Side-chain substitutions in a minibinder against a SpoIIAA-like protein

A binder for this site on the SpoIIAA-like protein from Thalassobaculum has to cover exposed aromatic and aliphatic side chains that lie among charged ones, most of them positive. Burying the nonpolar groups is favorable, but taking water away from a charge is costly unless a polar partner replaces it. The design considered here is a helical minibinder of 70 residues. Every structure and outcome below is computed, so the effects on binding, however reasonable they look, have not been measured.

Target sequence: MSPEGTAHPASVATGEVPGGRISWEVDYRRLVLIIRLCGGVTDDDLSNGVPEIWHRHPEVLDCATLVDARELTGEGKYGWRGLRDVSSAWKRFAMGRDAGTRVAIVLRDTLLTKLARAVSFDYPGSVFRIFFSVEDAEDWLGMR

Starting binder sequence: MGELFRRLFREGSAEFDAFMDAFVRSPEGRRFFDRYIDDPDFRRDPELRERASREFARHYRRYRRWARRQ

Folding the sequences together gives this model.
């Protein structure tokens, strides 16, 4: 996109999953989907909400993903079902087109670390890494 | 990938999901994760994966026996 004489399109799209506990942003300049998990995220928020982002914005297949879970509290009692459902939905959505796609997960909680590590084995093409700072995750994803 | 991971992702049963939630919160589950899943070489070591699979299956069988008595 040249700045000379061409109007610059919006650089991001944003939204929320119903319930407001999950928000998302697609950064078109950096080709990253950012998913923010806040507060009492439930299994249903994950199972029903996260795949809807992909279906509404199929261009995210060309993006890396940054999951910012630093504000996730566990109060909504998310667990294995929600994470497994997301991985199953991703497989149906991506249909093998996700080879080498990077997923960075930023978290504080040791329980979520274990669940995320275990579920990562169900993503056939994606490369997962867990971080404890957003800055490190952004560096790994090439956003800076 | 071993039997552990095929079962984890193919079955999707409510009983298995409940087991996983209890297991990751238990002392036994924490030790299992520390010994196997959190080991950075786990993905590349078939013997670790096979050992983990057998140990996991024992915990799941024990859980199922307990759950059926409730």
């Amino acid at each position: 996109m040249s700045p000379e004489g061409t109007a610059h399109p919006a650089s991001v799209a944003t939204g929320e999953v119903p319930g407001g506990r999950i928000s998302w942003e697609v950064d078109y300049r950096r080709l990253v989907l950012i998913i923010r998990l806040c507060g009492g995220v439930t299994d249903d928020d994950l199972s029903n909400g996260v795949p809807e982002i992909w279906h509404r914005h199929p261009e995210v297949l060309d993006c890396a993903t940054l999951v910012d879970a630093r504000e996730l509290t566990g109060e909504g009692k998310y667990g294995w079902r929600g994470l497994r459902d997301v991985s199953s939905a991703w497989k149906r959505f991506a249909m093998g087109r996700d080879a080498g796609t990077r997923v960075a997960i930023v978290l504080r909680d040791t329980l979520l670390t274990k669940l995320a590590r275990a579920v990562s084995f169900d993503y056939p093409g994606s490369v997962f890494r867990i971080f404890f700072s957003v800055e490190d995750a952004e560096d790994w994803l090439g956003m800076r | 990938m071993g039997e552990l991971f095929r079962r984890l992702f193919r079955e999707g049963s409510a009983e298995f999901d409940a087991f996983m939630d209890a297991f990751v919160r238990s002392p036994e589950g924490r030790r299992f994760f520390d010994r196997y899943i959190d080991d950075p070489d786990f993905r590349r070591d078939p013997e670790l994966r096979e050992r983990a699979s057998r140990e996991f299956a024992r915990h799941y069988r024990r859980y199922r026996r307990w759950a059926r008595r409730q």

The site is largely helical. The target presents W80, R81 and R84 in one stretch, and L111, K114, L115, R117, A118, S120, F121 and D122 in another. In the starting model, the binder's first two helices gather around target W80, with binder D17 forming a salt bridge to target R84. The second helix also reaches target L111 and L115, the third runs along K114, R117 and A118, and the loop after it meets S120 and F121.

All substitutions are in the binder. Each mutant is made from the working design, meaning the best one up to that point, and is compared with it.

(1) F23->L is expected to help. Neither side chain at this position in the second helix keeps a lasting contact with the target, and the changes appear elsewhere. Binder F5 moves from target F121 to W80, and binder F9 and F16 pick up target R84, while binder M1 lets go of F121 and binder L8 of W80. The smaller side chain may let the helices settle differently, an indirect effect that the contacts cannot establish. L23 is carried into the working design.

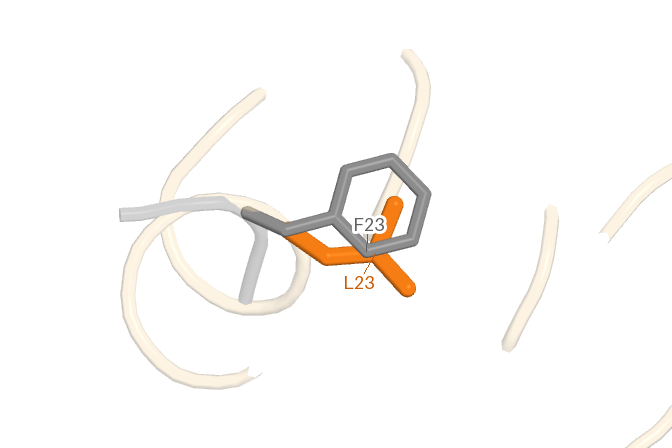
The F23->L substitution, with the old side chain in gray and the new one in orange; target residues, blue in these close-ups, are too distant to appear here. Each close-up shows one of several predicted models, with close polar atoms joined by dashes; only those that persist from model to model count as bonds in the text.

(2) With D21->Q, the modelled interface deteriorates sharply. D21, in the second helix, hydrogen-bonds to the backbone of target W80, whereas the glutamine mutant cannot be placed reliably on the target. Glutamine can form hydrogen bonds too, but it is longer and uncharged, which suggests that the reach or the charge of aspartate matters. D21 stays.

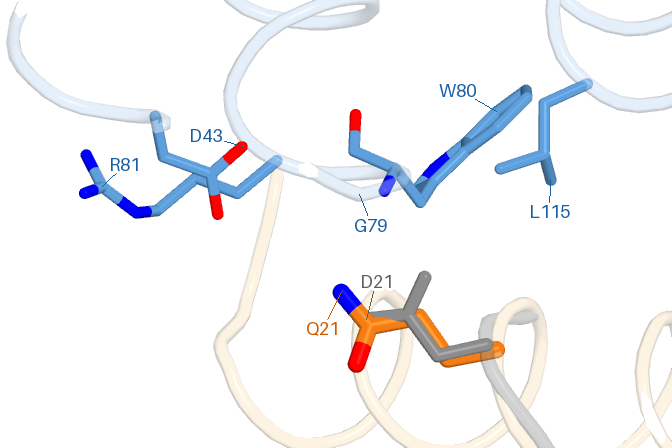
D21->Q, superimposed on the earlier design's pose, with target D43, G79, W80, R81 and L115.

(3) F42->L improves the modelled interface. Position 42 lies in the loop after the third helix, and leucine rests against target F121 as phenylalanine did. Elsewhere, binder F9 gains contact with target S87, and binder F33 loses it with A118. Covering F121 evidently does not need an aromatic partner, and the more compact leucine may fit beside the ring more easily. The working design now carries L23 and L42.

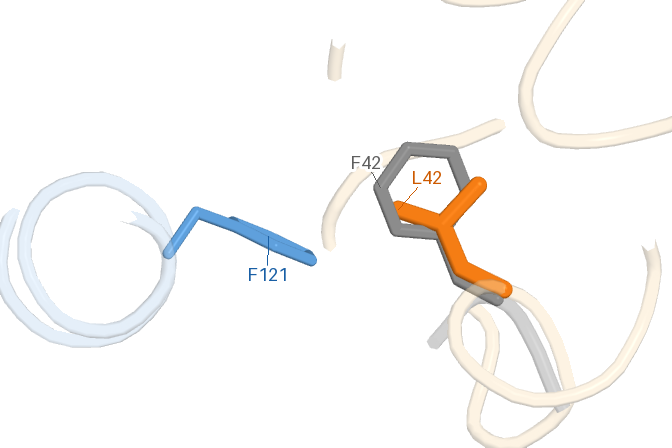
F42->L beside target F121.

(4) V24->L is expected to hurt badly. From the second helix, valine nestles among target L111, K114 and L115; with leucine, no dependable binding arrangement emerges. Both side chains are nonpolar, so the likely difficulty is shape: a space that suits the short, branched valine may have no room for an extra carbon. Valine is retained.

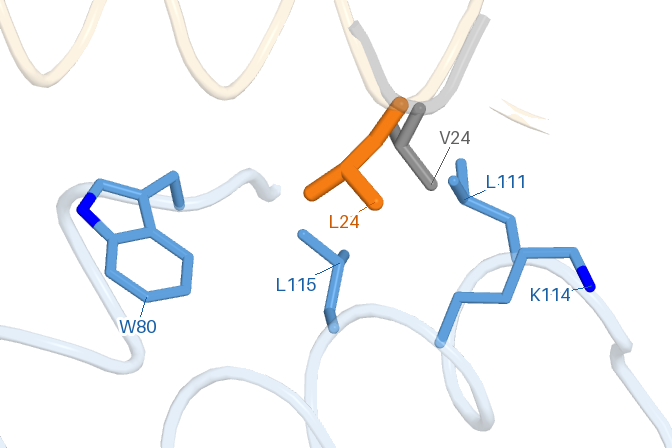
V24->L with target W80, L111, K114 and L115.

(5) After M1->F, the modelled interface is about as good as before. Methionine at the binder's N-terminus only grazes target F121, and phenylalanine makes fuller contact with it. A chain end is often mobile, which may be why the added contact brings no clear benefit. The working design keeps M1.

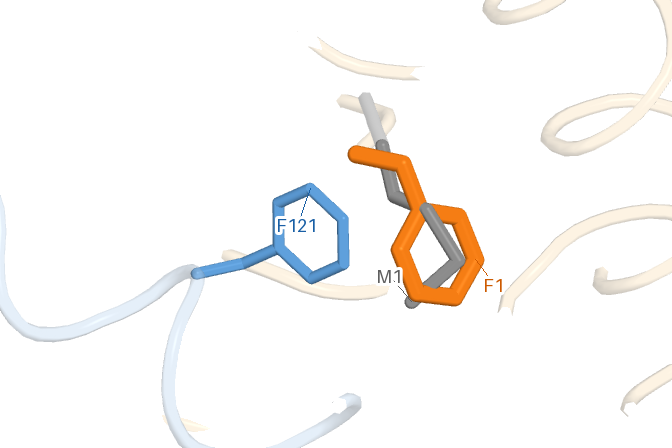
M1->F near target F121.

(6) The modelled interface deteriorates severely with F33->W. F33, in the third helix, lies against target K114. Tryptophan keeps that contact, adds a hydrogen bond to the K114 backbone and reaches target A118, but binder V24 loses touch with K114 and binder I37 with A118. The larger ring seems to win its contacts by displacing its neighbors, so a residue that looks better in isolation can still disturb the whole. The substitution is dropped.

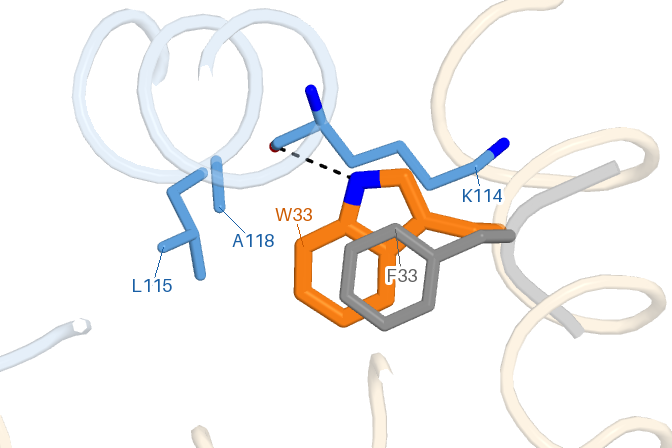
F33->W with target K114, L115 and A118.

(7) D21->Y is expected to hurt greatly. In place of the hydrogen bond from aspartate to the target's W80 backbone, the model offers no credible complex. Tyrosine carries its hydroxyl at the far end of a bulky, neutral ring, probably a poor stand-in for a small carboxylate so close to the target's main chain. Aspartate remains.

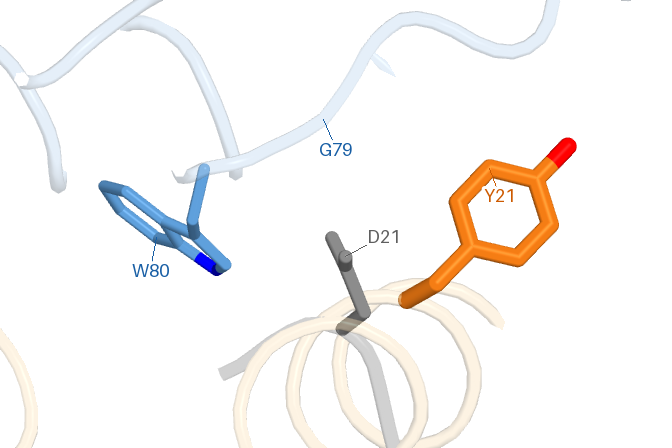
D21->Y next to target G79 and W80.

(8) L42->Y makes the modelled interface deteriorate. Tyrosine still touches target F121, as leucine does, but the adjacent binder R43 loses its hydrogen bonding to target S120, including that to the backbone. A large ring with a polar tip may shift the loop, in keeping with the earlier advantage of leucine over phenylalanine. L42 is kept.

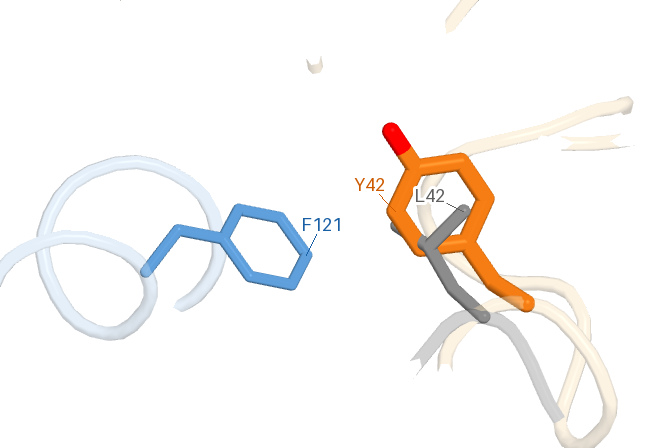
L42->Y alongside target F121.

(9) For D21->K, the modelled interface deteriorates drastically. The position of the binder becomes uncertain, leaving no trustworthy counterpart to the bond between D21 and the target's W80 backbone. Lysine cannot accept a hydrogen bond, and it brings positive charge near target R81. Since neutral glutamine and tyrosine also fare very poorly, the shared cause is more plausibly the loss of a short, negatively charged acceptor than repulsion alone. The working design is unchanged.

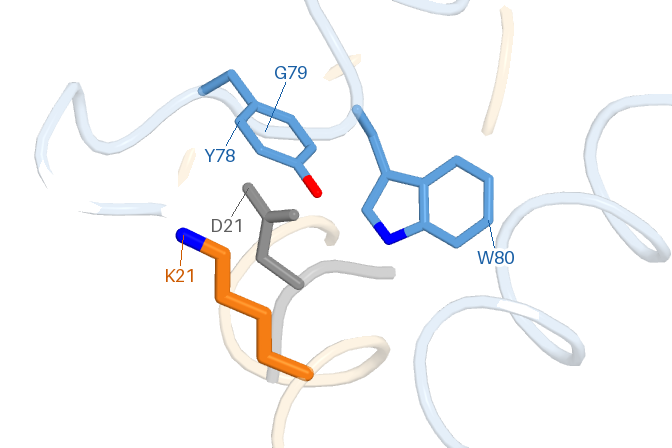
D21->K with target Y78, G79 and W80.

(10) F16->Y is expected to hurt. Phenylalanine, in the second helix, contacts both W80 and R84 of the target, while tyrosine keeps only W80. The first helix shifts too: binder F5 leaves W80, and binder F9 gives up target R84 and S87 while gaining F121. The only chemical difference is a hydroxyl, which apparently fits poorly into this cluster of side chains. F16 stays in place.

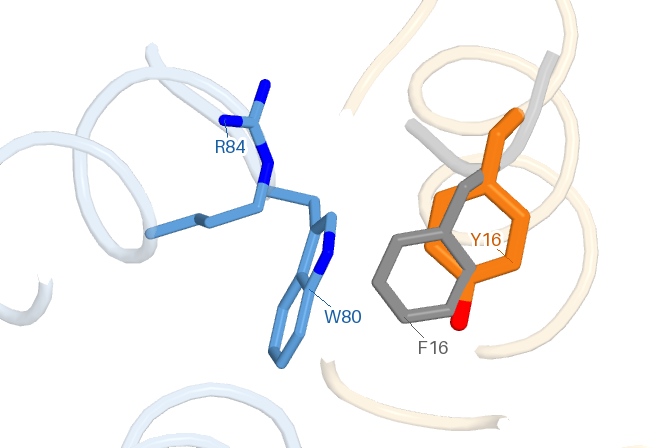
F16->Y with target W80 and R84.

(11) The modelled interface deteriorates on making I37->M. Isoleucine in the third helix touches target R117, A118 and F121, and methionine holds on to A118 and F121 but not R117. Binder F33 regains A118, yet the salt bridge from binder D38 to target K114 disappears, as do the contacts of binder F9 with S87 and binder F16 with R84. The stiffer, branched isoleucine may seat this helix better than a flexible chain can, and it is retained.

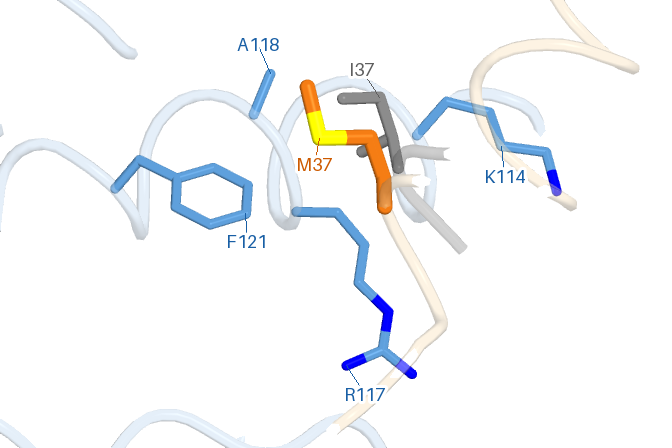
I37->M among target K114, R117, A118 and F121.

(12) M20->Y is expected to hurt considerably. Methionine in the second helix lies against target W80, but the tyrosine mutant yields no convincing placement on the target. Methionine can bend to follow the indole surface, whereas a rigid ring with a polar end may be unable to fit the same space. The working design keeps M20.

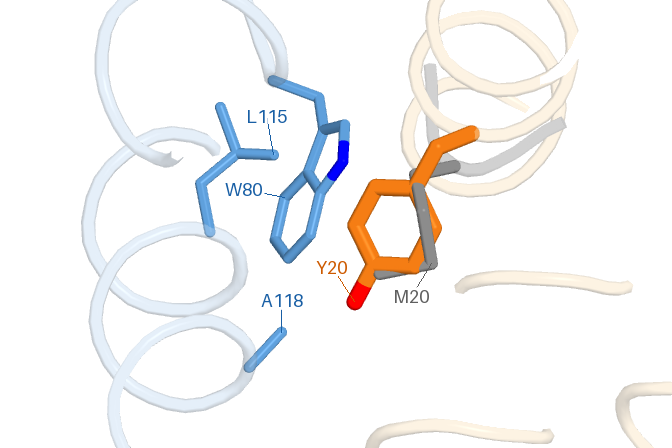
M20->Y with target W80, L115 and A118.

(13) D34->Q causes the modelled interface to deteriorate steeply. D34, in the third helix, forms a salt bridge with target K114, and with glutamine the model no longer settles on a reliable complex. A neutral amide cannot balance the lysine's charge, which probably matters all the more because binder V24 and F33 partly cover that lysine. D34 is left as it is.

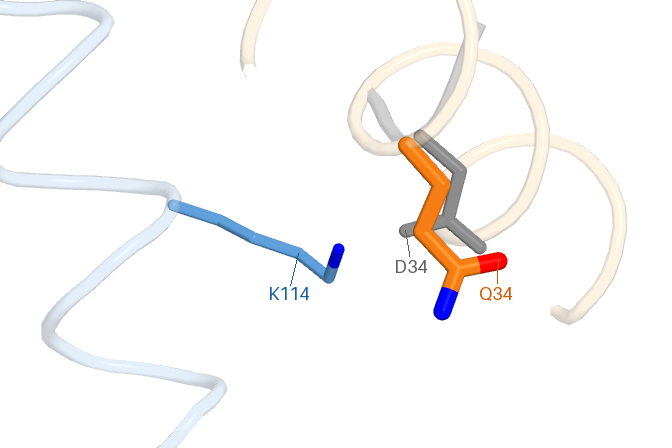
D34->Q, overlaid on the earlier design's pose, with target K114.

(14) F33->M is expected to hurt a great deal. Methionine touches target K114 just as phenylalanine does, and the only loss noted is the hydrogen bond from binder R43 to the target's S120 backbone. These contacts do little to explain so large an effect. Taken with the tryptophan mutant, the result suggests a position suited to the particular size and shape of a phenyl ring. F33 remains.

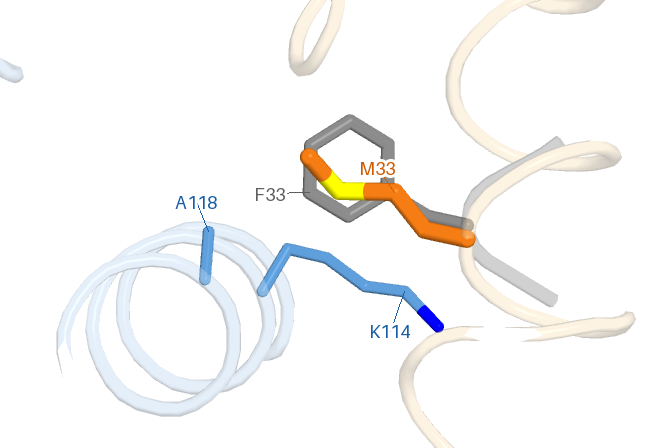
F33->M with target K114 and A118.

(15) With F9->V, the modelled interface improves. Phenylalanine in the first helix spreads over target W80, R84, S87, V119 and D122, whereas valine touches just R84 and D122. Why a smaller footprint should do better is not clear from the contacts, though the ring may have been crowded in these partly polar surroundings. V9 joins L23 and L42 in the working design.

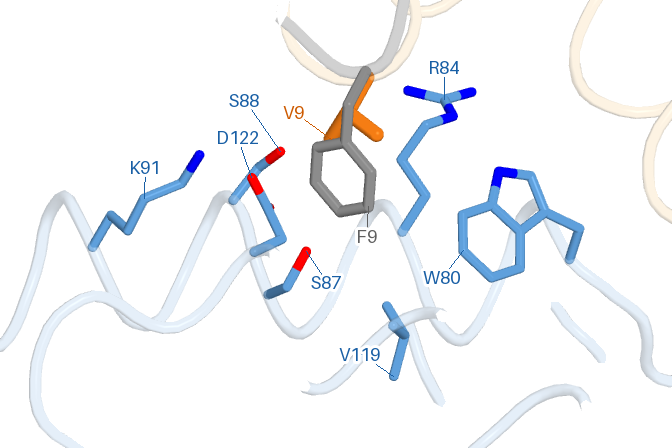
F9->V with target W80, R84, S87, S88, K91, V119 and D122.

(16) L42->Y, now made in the presence of V9, is again expected to hurt. Tyrosine takes over leucine's contact with target F121, but this time binder R43 loses touch with F121. Binder I37 moves from target A118 to F121, and binder F33 gains A118. The details differ from mutant 8, yet R43 is disturbed in both, supporting the idea that tyrosine unsettles this loop. Leucine is retained.

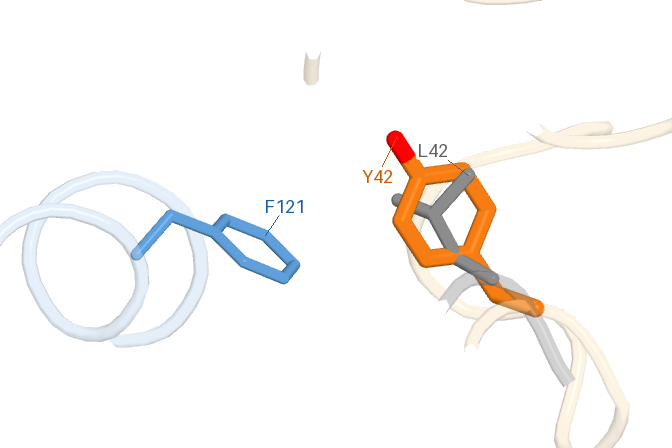
L42->Y in the V9 background, beside target F121.

(17) The modelled interface deteriorates markedly with D38->S. Aspartate in the third helix forms salt bridges with target K114 and R117 and lies against the arginine, while serine only brushes R117. Binder R43 also loses its hydrogen bond to target S120, and binder F16 its contact with R84; binder I37 trades A118 for F121 as binder F33 picks up A118. Serine is probably too short, as well as lacking the charge, to hold this basic patch. D38 stays.

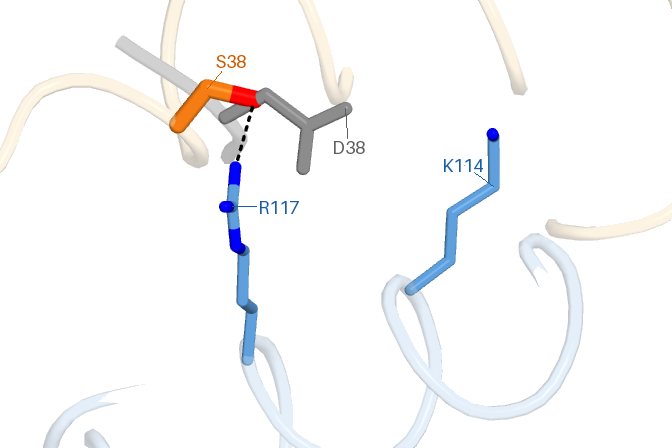
D38->S with target K114 and R117.

(18) F16->Y, repeated in the V9 background, is expected to hurt severely. Where phenylalanine lies against target W80 and R84, the tyrosine mutant now has no well-defined binding mode. The direction agrees with mutant 10, and the penalty is larger. Possibly the contacts of F16 matter more once position 9 no longer helps to cover W80. The substitution is not adopted.

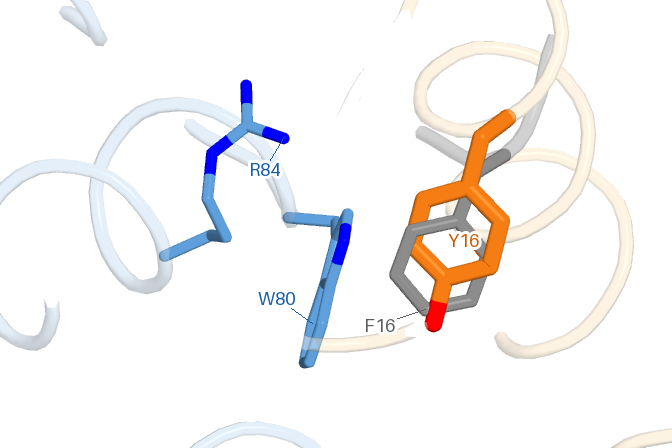
F16->Y in the V9 background, with target W80 and R84.

(19) L42->V leads the modelled interface to deteriorate. Leucine reaches target F121, but the shorter valine makes no persistent contact with the target. New contacts from binder M1 and F33 to target A118, and from binder I37 to F121, apparently do not compensate. Leucine thus seems to offer enough reach without the bulk of an aromatic ring, and it is kept.

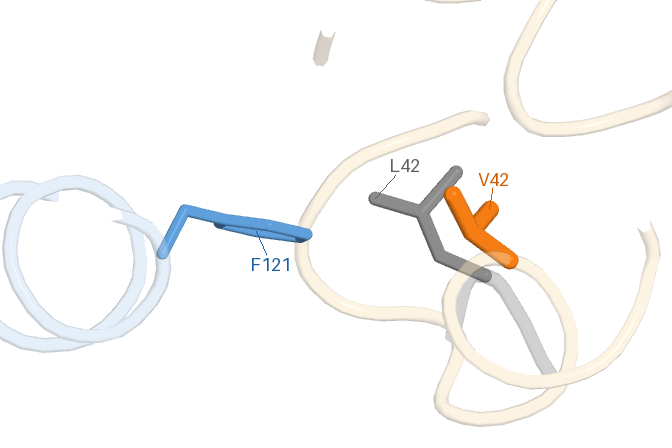
L42->V near target F121.

The best design overall is mutant 15, which combines F9->V, F23->L and F42->L. Its interface is predicted with confidence and is much improved over that of the starting model. Each retained substitution replaces a phenylalanine with a smaller aliphatic residue, although the results at positions 16 and 33 show that other phenylalanines are worth keeping.

Final binder sequence: MGELFRRLVREGSAEFDAFMDALVRSPEGRRFFDRYIDDPDLRRDPELRERASREFARHYRRYRRWARRQ

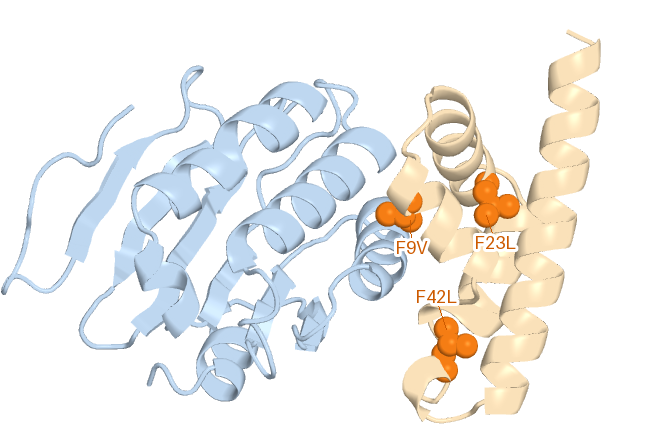
The whole final complex, with the target in pale blue, the binder in pale orange and the side chains that differ from the start as orange spheres.

Against this target, the predictions favor closely fitted nonpolar side chains supported by well-placed acids. Around target W80, they favor phenylalanine at binder position 16, flexible methionine at 20 and aspartate at 21 to bond with the backbone. The basic patch of target K114 and R117 calls for negative charge at binder positions 34 and 38, with phenylalanine at 33 and isoleucine at 37 alongside. Valine suits position 24, against target L111 and L115, and position 9, beside target R84 and D122. Leucine is preferred at 42, where it covers target F121, and at 23, away from direct contact. Binder F5, D17, R25 and R43 also meet the target, but they are not varied here, so their importance is untested.

The predictions argue against replacing the aspartates at 21, 34 and 38, introducing tyrosine at 16, 20 or 42, enlarging the side chain at 24 or 33, putting methionine at 33 or 37, and shortening the leucine at 42. Added contact is not in itself a sign of better predicted binding: the models favor side chains that fit their own space and leave their neighbors' salt bridges and hydrogen bonds intact.